# Reshaping a minibinder for a Skermania nucleotidyltransferase domain

The starting design is a helical minibinder of 79 residues: SSSSISRELADFFFRVVHEVFKSGDSFEVFKDELKKNGLLPNLSDDEIYLLYDILRFLYPHFNDPDELYDFFRDYRRFQ

Its target is a nucleotidyltransferase domain-containing protein from Skermania sp. ID1734, possibly just one domain of it: MGFPGNRRPVRPLVRGSRQCSASRRRIVTESVNRLRAAASSAFVDSPVLFAYLFGSHAAGTATARSDIDVAVYCRPLPDLLALRLRMASVLTESSGLAGIEVVVLNGAPLALAGRVCECHVPIYCVDRAARARYESLINRRYREYKVHEERIARDLLARMAVGI

Here is the predicted structure of the unmutated complex.
Amino acid sequence: MGFPGNRRPVRPLVRGSRQCSASRRRIVTESVNRLRAAASSAFVDSPVLFAYLFGSHAAGTATARSDIDVAVYCRPLPDLLALRLRMASVLTESSGLAGIEVVVLNGAPLALAGRVCECHVPIYCVDRAARARYESLINRRYREYKVHEERIARDLLARMAVGI
Amino acid sequence: SSSSISRELADFFFRVVHEVFKSGDSFEVFKDELKKNGLLPNLSDDEIYLLYDILRFLYPHFNDPDELYDFFRDYRRFQ
């Protein structure tokens, strides 16, 4: 009688409020140290102004299958895709950690930027003022968006069920 | 008939999530694949990211596309 059928609701899928209360100490300290060392090596002489570990590893909810989510903010560039791919490769090689996903915060969706600014571990920063201004702006905008986030998630899941 | 749209979405999501989660550009690839396929048109980038994040959470709990399809099919009944 359908273990995946009856009780897979949106509640476990929306992570907003539980991520707000996450402790940075829930992240394995060695992995954070390895990421910071890799970032210091990889991002020097790069356009990256600051970077964060975010997602499940920053929130302390990671499983063995979870990606290691890294967000970078850069000075303006013509080709952010090339930067993103290069940074993922270099971080993986330098850290020895598998499953590193890099996103670029410049022009990112507010839902992404807001989650990063709400719950993260800083791993690199060469411009503290730029970081502070960015976090202030995004946190303000995301609080307004977040009021609606659960409804948006439910609407998306309902749209995926259309035609059944 | 249009009954295959939801199954096509489940197959697409399972394939993309399974193949792409091992790269460092999973969201951008997911977004590009979703837009190319036109399966869920008119989503904003914010909605696409939220969908991607939901699927990353769901993916480890399902072993094949049929299980994911059954989950979406049954989800409507409990909302």
């Amino acid at each position: 009688m359908g273990f995946p059928g009856n009780r897979r609701p949106v509640r476990p899928l929306v992570r907003g409020s539980r991520q707000c209360s996450a402790s940075r100490r829930r992240i394995v300290t060695e992995s954070v140290n390895r990421l910071r060392a890799a970032a210091s090596s990889a991002f020097v002489d790069s356009p990256v102004l600051f970077a964060y570990l975010f997602g499940s590893h920053a929130a302390g909810t990671a499983t063995a299958r979870s990606d290691i989510d890294v967000a970078v903010y850069c000075r303006p560039l013509p080709d952010l895709l090339a930067l993103r791919l290069r940074m993922a490769s270099v971080l993986t090689e330098s850290s020895g950690l598998a499953g590193i996903e890099v996103v670029v915060l410049n022009g990112a969706p507010l839902a992404l930027a807001g989650r990063v600014c709400e719950c993260h571990v800083p791993i690199y920063c060469v411009d503290r003022a730029a970081r502070a201004r960015y976090e202030s702006l995004i946190n303000r905008r995301y609080r307004e968006y977040k009021v609606h986030e659960e409804r948006i998630a439910r609407d998306l899941l309902a749209r995926m069920a259309v035609g059944i | 008939s249009s009954s295959s749209i939801s199954r096509e979405l489940a197959d697409f999501f399972f394939r993309v999530v399974h193949e792409v989660f091992k790269s460092g550009d999973s969201f951008e690839v997911f977004k590009d694949e979703l837009k190319k396929n036109g399966l869920l048109p008119n989503l904003s980038d914010d909605e696409i990211y939220l969908l991607y994040d939901i699927l990353r959470f769901l993916y480890p709990h399902f072993n094949d596309p049929d299980e994911l399809y059954d989950f979406f099919r049954d989800y409507r009944r409990f909302q």

The binder's helix 3 lies across target P109 to R115 and against the target's C-terminal helix, which includes I152, L156 and M160. Binder helices 1 and 4 gather around that helix's end and the tail at target I164, while helix 2 reaches target R84. All structures and outcomes here are predicted, not measured. Each mutant is built from and compared with the working design, the best one so far.

## Loops beside the target's C-terminal helix

The first mutant combines two loop mutations, S6D and L40G. S6 hydrogen-bonds to the backbone of target V162 and rests against I164, while L40 grazes target R159 and M160. The mutant ranks lower and is dropped. It has no reliable placement, possibly because aspartate cannot donate serine's hydrogen bond or glycine loosens the loop.

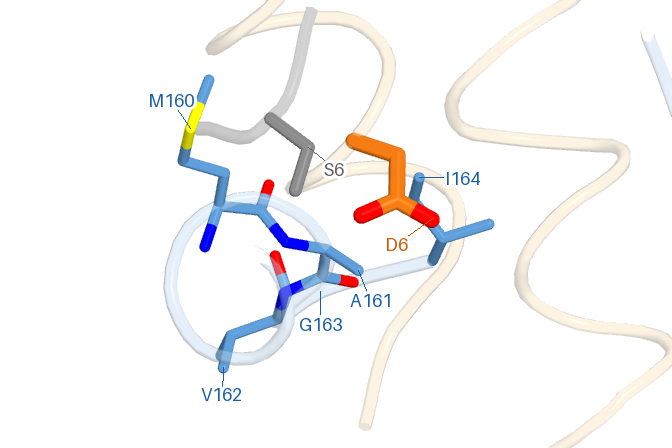
S6D, overlaid on the earlier pose near target V162 and I164, with the old side chain gray, the new one orange and target residues blue. These views use one predicted model apiece and draw its polar contacts as dashes; only those that persist from model to model count as bonds in the text.

L43K changes a loop leucine lying against target L156, and Q79H changes the binder's terminal residue, which brushes target R154. The calculation disfavors the pair. The pose is uncertain, but a charged lysine may be a poor partner for the target's leucine.

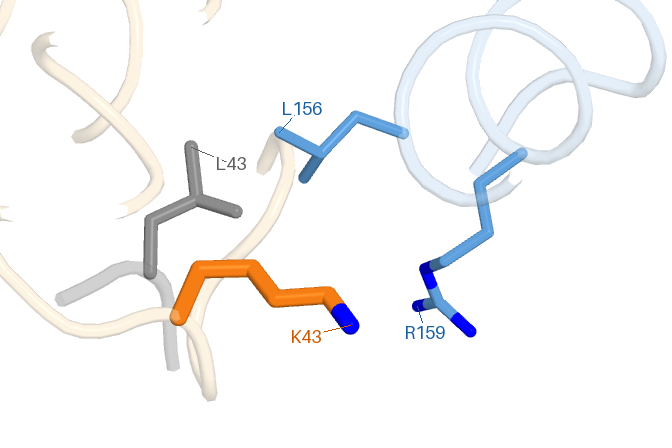
L43K beside target L156 and R159.

L43I revisits the contact with target L156, together with F21N in helix 1, where the ring skims target D67. The ranking is about level, and the working design stays. With no trustworthy pose, contacts cannot explain this, though isoleucine does keep position 43 hydrophobic.

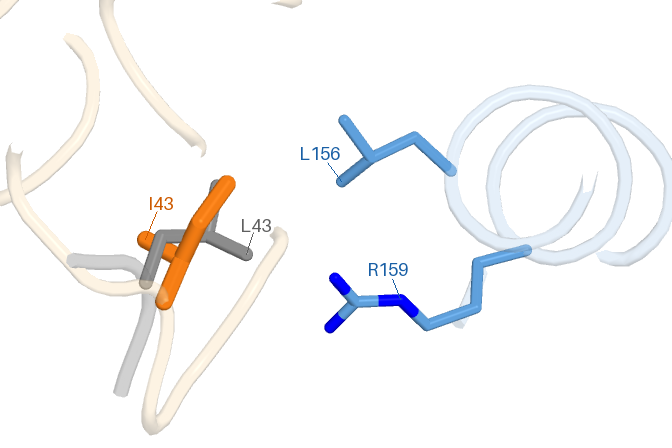
L43I beside target L156 and R159.

## Helix 3 and its flanks

P41F replaces a loop proline whose backbone hydrogen-bonds to target R159, and L50S replaces a helix 3 leucine nestled among target E149, I152, A153 and L156. This mutant ranks lower. No dependable pose emerges; serine plausibly leaves a largely hydrophobic patch unfilled, although losing the proline could also matter.

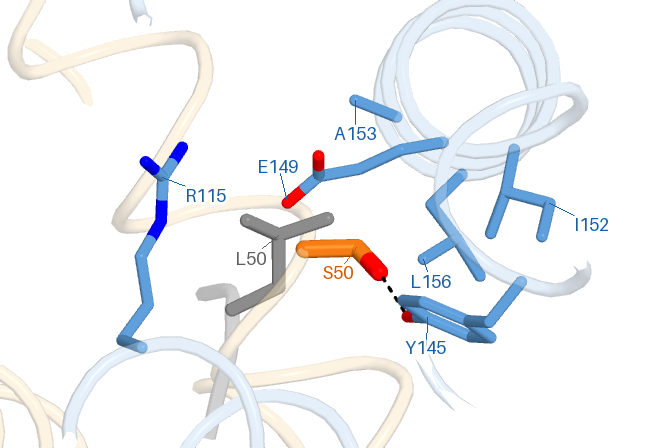
L50S among target E149, I152, A153 and L156.

Next come D46H and R73D. In helix 3, D46 contacts target P109 and Y145 and hydrogen-bonds to the backbone of L110 and A111; in helix 4, R73 leans on target I164. The pair is disfavored, and its placement is unresolved. A carboxylate suits the exposed amides at the start of a helix, a role histidine may fill poorly.

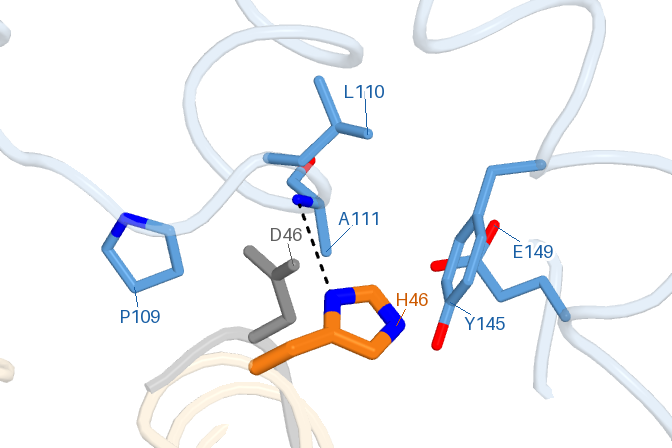
D46H near target P109, L110, A111 and Y145.

L9K alters a helix 1 contact with target M160, and E28M a helix 2 contact with target R84. The mutant ranks far higher and becomes the working design. M28 lies against target V103 as well as R84, while K9 has no lasting contact. The binder also shifts: its A10 and F14 reach target I164, and its D46 loses the bond to target A111. Methionine probably suits the valine and the arginine's hydrocarbon stem, but either mutation could drive the gain.

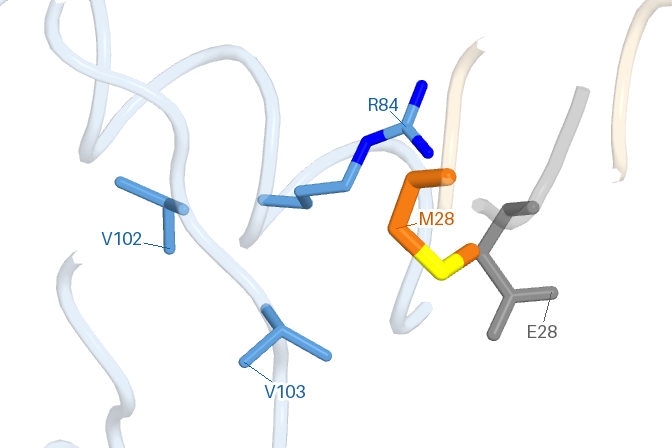
E28M beside target R84, V102 and V103.

## Around target L157 to I164

Y75H and R76A both fall in helix 4, where Y75 touches target L157 and R76 hydrogen-bonds to the backbone of target A161. The calculation shows no clear preference, so neither is kept. H75 meets target L13, and A76 only skims target A158 and A161. New contacts, from binder I54 to target L13 and binder F72 to target M160, may offset the losses.

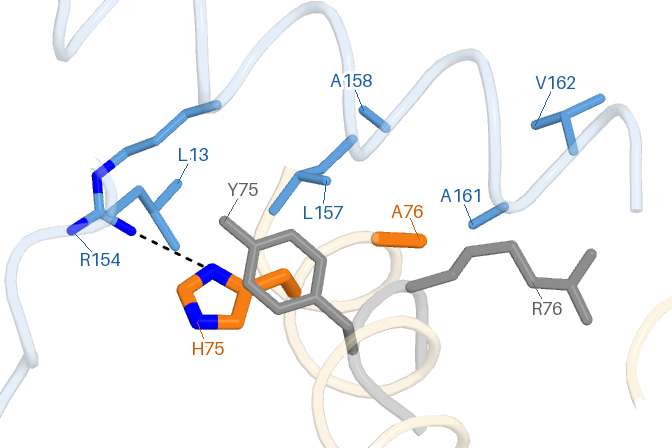
Y75H and R76A with target L13, L157, A158 and A161.

A10D changes the helix 1 alanine against target I164, and F72N the helix 4 ring against target L157. The result ranks far lower. It cannot be placed reliably, but both mutations put polar groups at hydrophobic contacts, a likely cost.

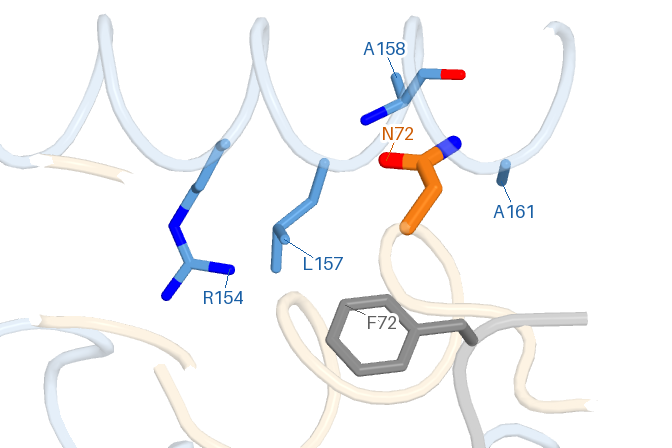
F72N, overlaid on the earlier pose near target L157, A158 and A161.

L51Y enlarges a helix 3 residue touching target M160, while D74L changes a helix 4 position with no regular target partner. The calculation strongly disfavors them and leaves the pose in doubt. Tyrosine may crowd the methionine, or either mutation may disturb the binder's fold.

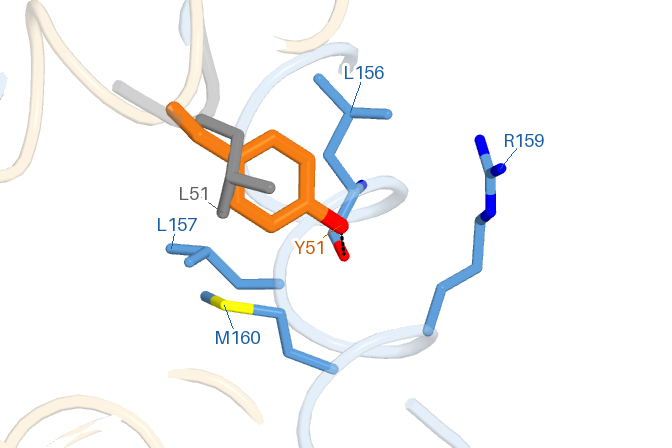
L51Y near target L156 and M160.

## Around the rim

R7K changes a helix 1 residue with no persistent target contact. Its companion, S26A, changes a loop serine that rests on target E101 and bonds through its backbone to target D67. This mutant ranks far lower. The pose shifts, the A26 backbone bonds to target E101 instead, and binder D32 loses its salt bridge to target R84. Since K7 remains unengaged, the missing hydroxyl is the likelier cause, though it is not tested alone.

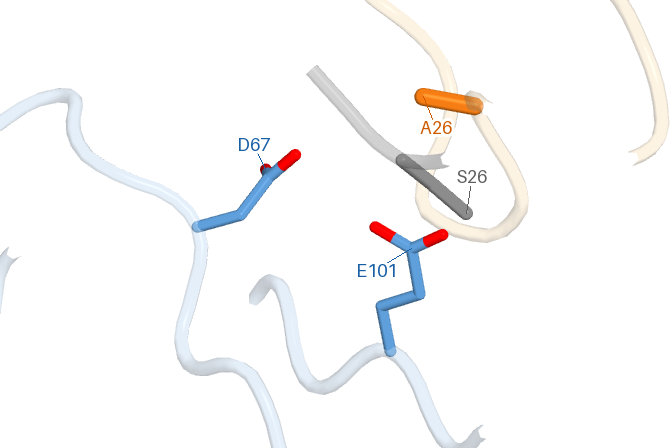
S26A with target D67 and E101.

E47W replaces a helix 3 glutamate salt-bridged to target R159, and Y69D a helix 4 ring against target I164. The pair is heavily disfavored. No credible pose remains to inspect, but giving up both a charge pair and hydrophobic cover could account for the drop.

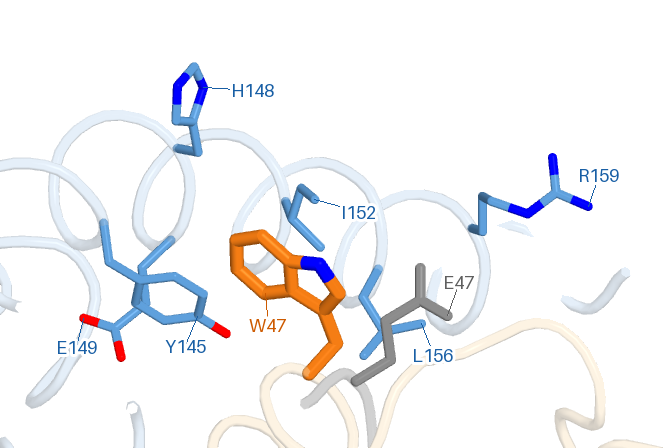
E47W near target I152, L156 and R159.

L43I returns, now with H61F in helix 3. L43 by now only brushes target L156 and R159, as H61 does target M1 and R11. The mutant ranks lower. F61 settles against target R8, I43 stays marginal, and binder A10 loses target I164. Other hydrophobic contacts form, so the interface offers no clear explanation.

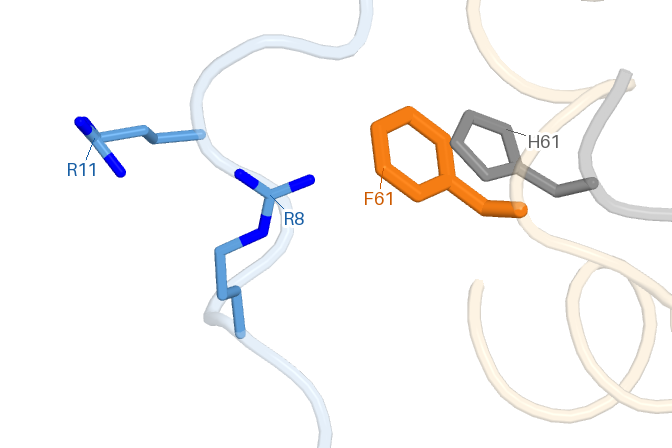
H61F beside target R8 and R11.

## The charged positions of helix 3

D46E lengthens the acid that touches target P109 and bonds to the L110 backbone. R56E reverses a charge that initially paired with target D67 and D69 but now sits near target R15. The calculation favors this mutant, and both mutations carry forward. E46 keeps the same contacts, E56 lightly meets target R15, and binder I54 and F57 gain contact with target L13. Relief of repulsion between the arginines is a plausible reason, though the longer acid at 46 may contribute.

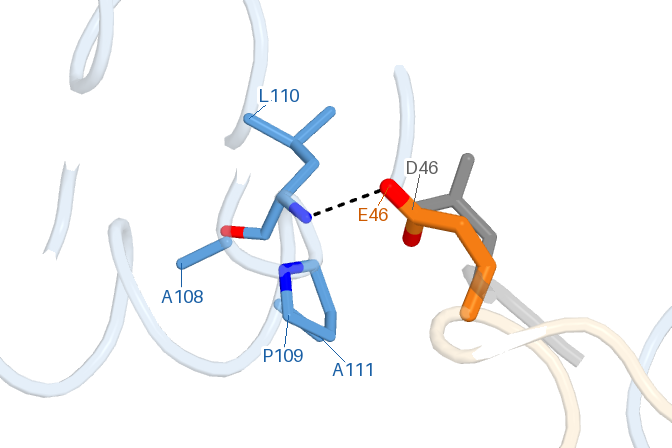
D46E beside target P109, L110 and A111.

D53E extends an acid that bridges to target R115 but lies near the negative target E149. Y75F removes the hydroxyl from a helix 4 ring set against target L13, R154 and L157. Ranking higher, this becomes the working design. E53 holds the bridge without the close like charge, and F75 adds target A158. Reduced repulsion, a snugger ring, or both may be responsible.

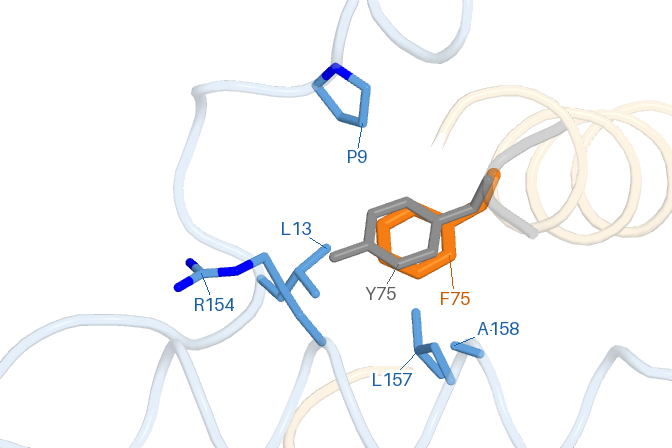
Y75F among target L13, R154, L157 and A158.

## The ends of helix 1

S3D sits in the opening loop, where serine grazes target R159 and M160; K22Y sits late in helix 1, where lysine grazes target R65. Together they rank far lower. Neither new residue holds a target contact, and binder S26 loses its backbone bond to target D67. That bond also vanishes in the S26A mutant, suggesting that this loop's position matters.

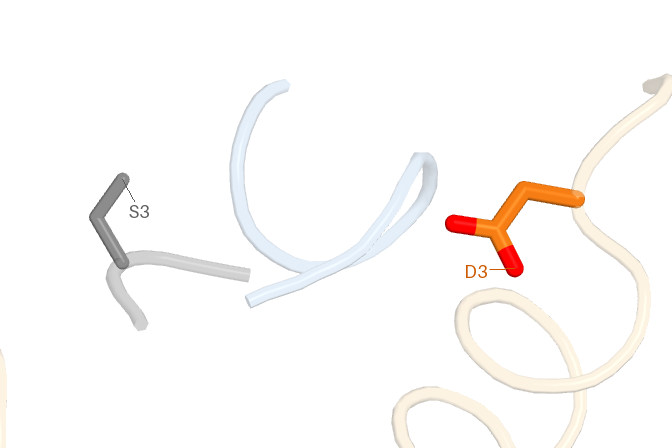
S3D, with the old binder overlaid on the new pose and no target residue near enough to draw.

S23N changes a helix 1 serine just within reach of target R65, and D25Q neutralizes a loop acid near target D67. The ranking is essentially unchanged, and neither is adopted. N23 hydrogen-bonds to target R65 and Q25 removes the like-charge pairing, but binder F13 loses target M160, perhaps cancelling the benefit.

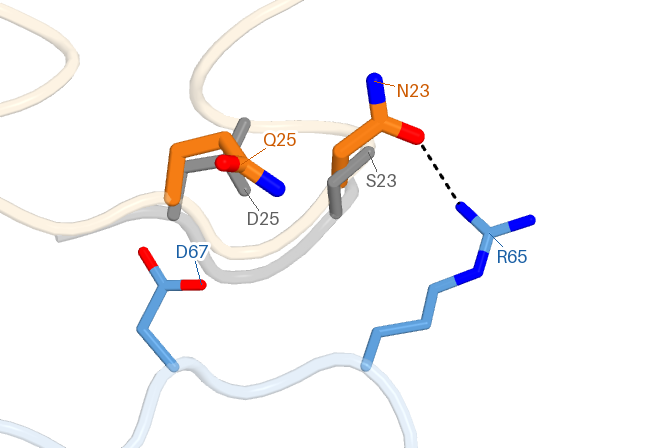
S23N and D25Q with target R65 and D67.

## The interface as a whole

The best design carries L9K, E28M, D46E, D53E, R56E and Y75F. It ranks far higher than the start, and its confidently predicted interface includes a salt bridge from binder E56 to target R15.

Its sequence is: SSSSISREKADFFFRVVHEVFKSGDSFMVFKDELKKNGLLPNLSDEEIYLLYEILEFLYPHFNDPDELYDFFRDFRRFQ

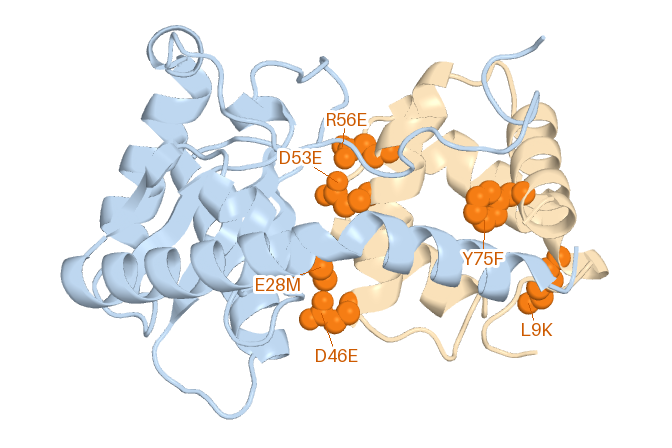
The final complex, with the target pale blue, the binder pale orange and side chains that differ from the start as orange spheres.

The predictions favor hydrophobic cover for the target's C-terminal helix and tail, supplied by binder A10, L50, L51, I54, Y69, F72 and F75. Binder F57 extends that cover to target L13, and binder M28 to target R84 and V103. They also favor acids along helix 3: position 46 at the backbone of target L110, and positions 47, 53 and 56 opposite target R159, R115 and R15, respectively. Serine at 26 appears to help hold its loop against target D67.

Because mutations come in pairs, lessons about single positions remain inferences. With that caution, the predictions argue against polar replacements at 10, 50, 69 and 72, bulky aromatics at 47 and 51, a positive charge facing target R15, and changes that unseat the binder's S26 loop.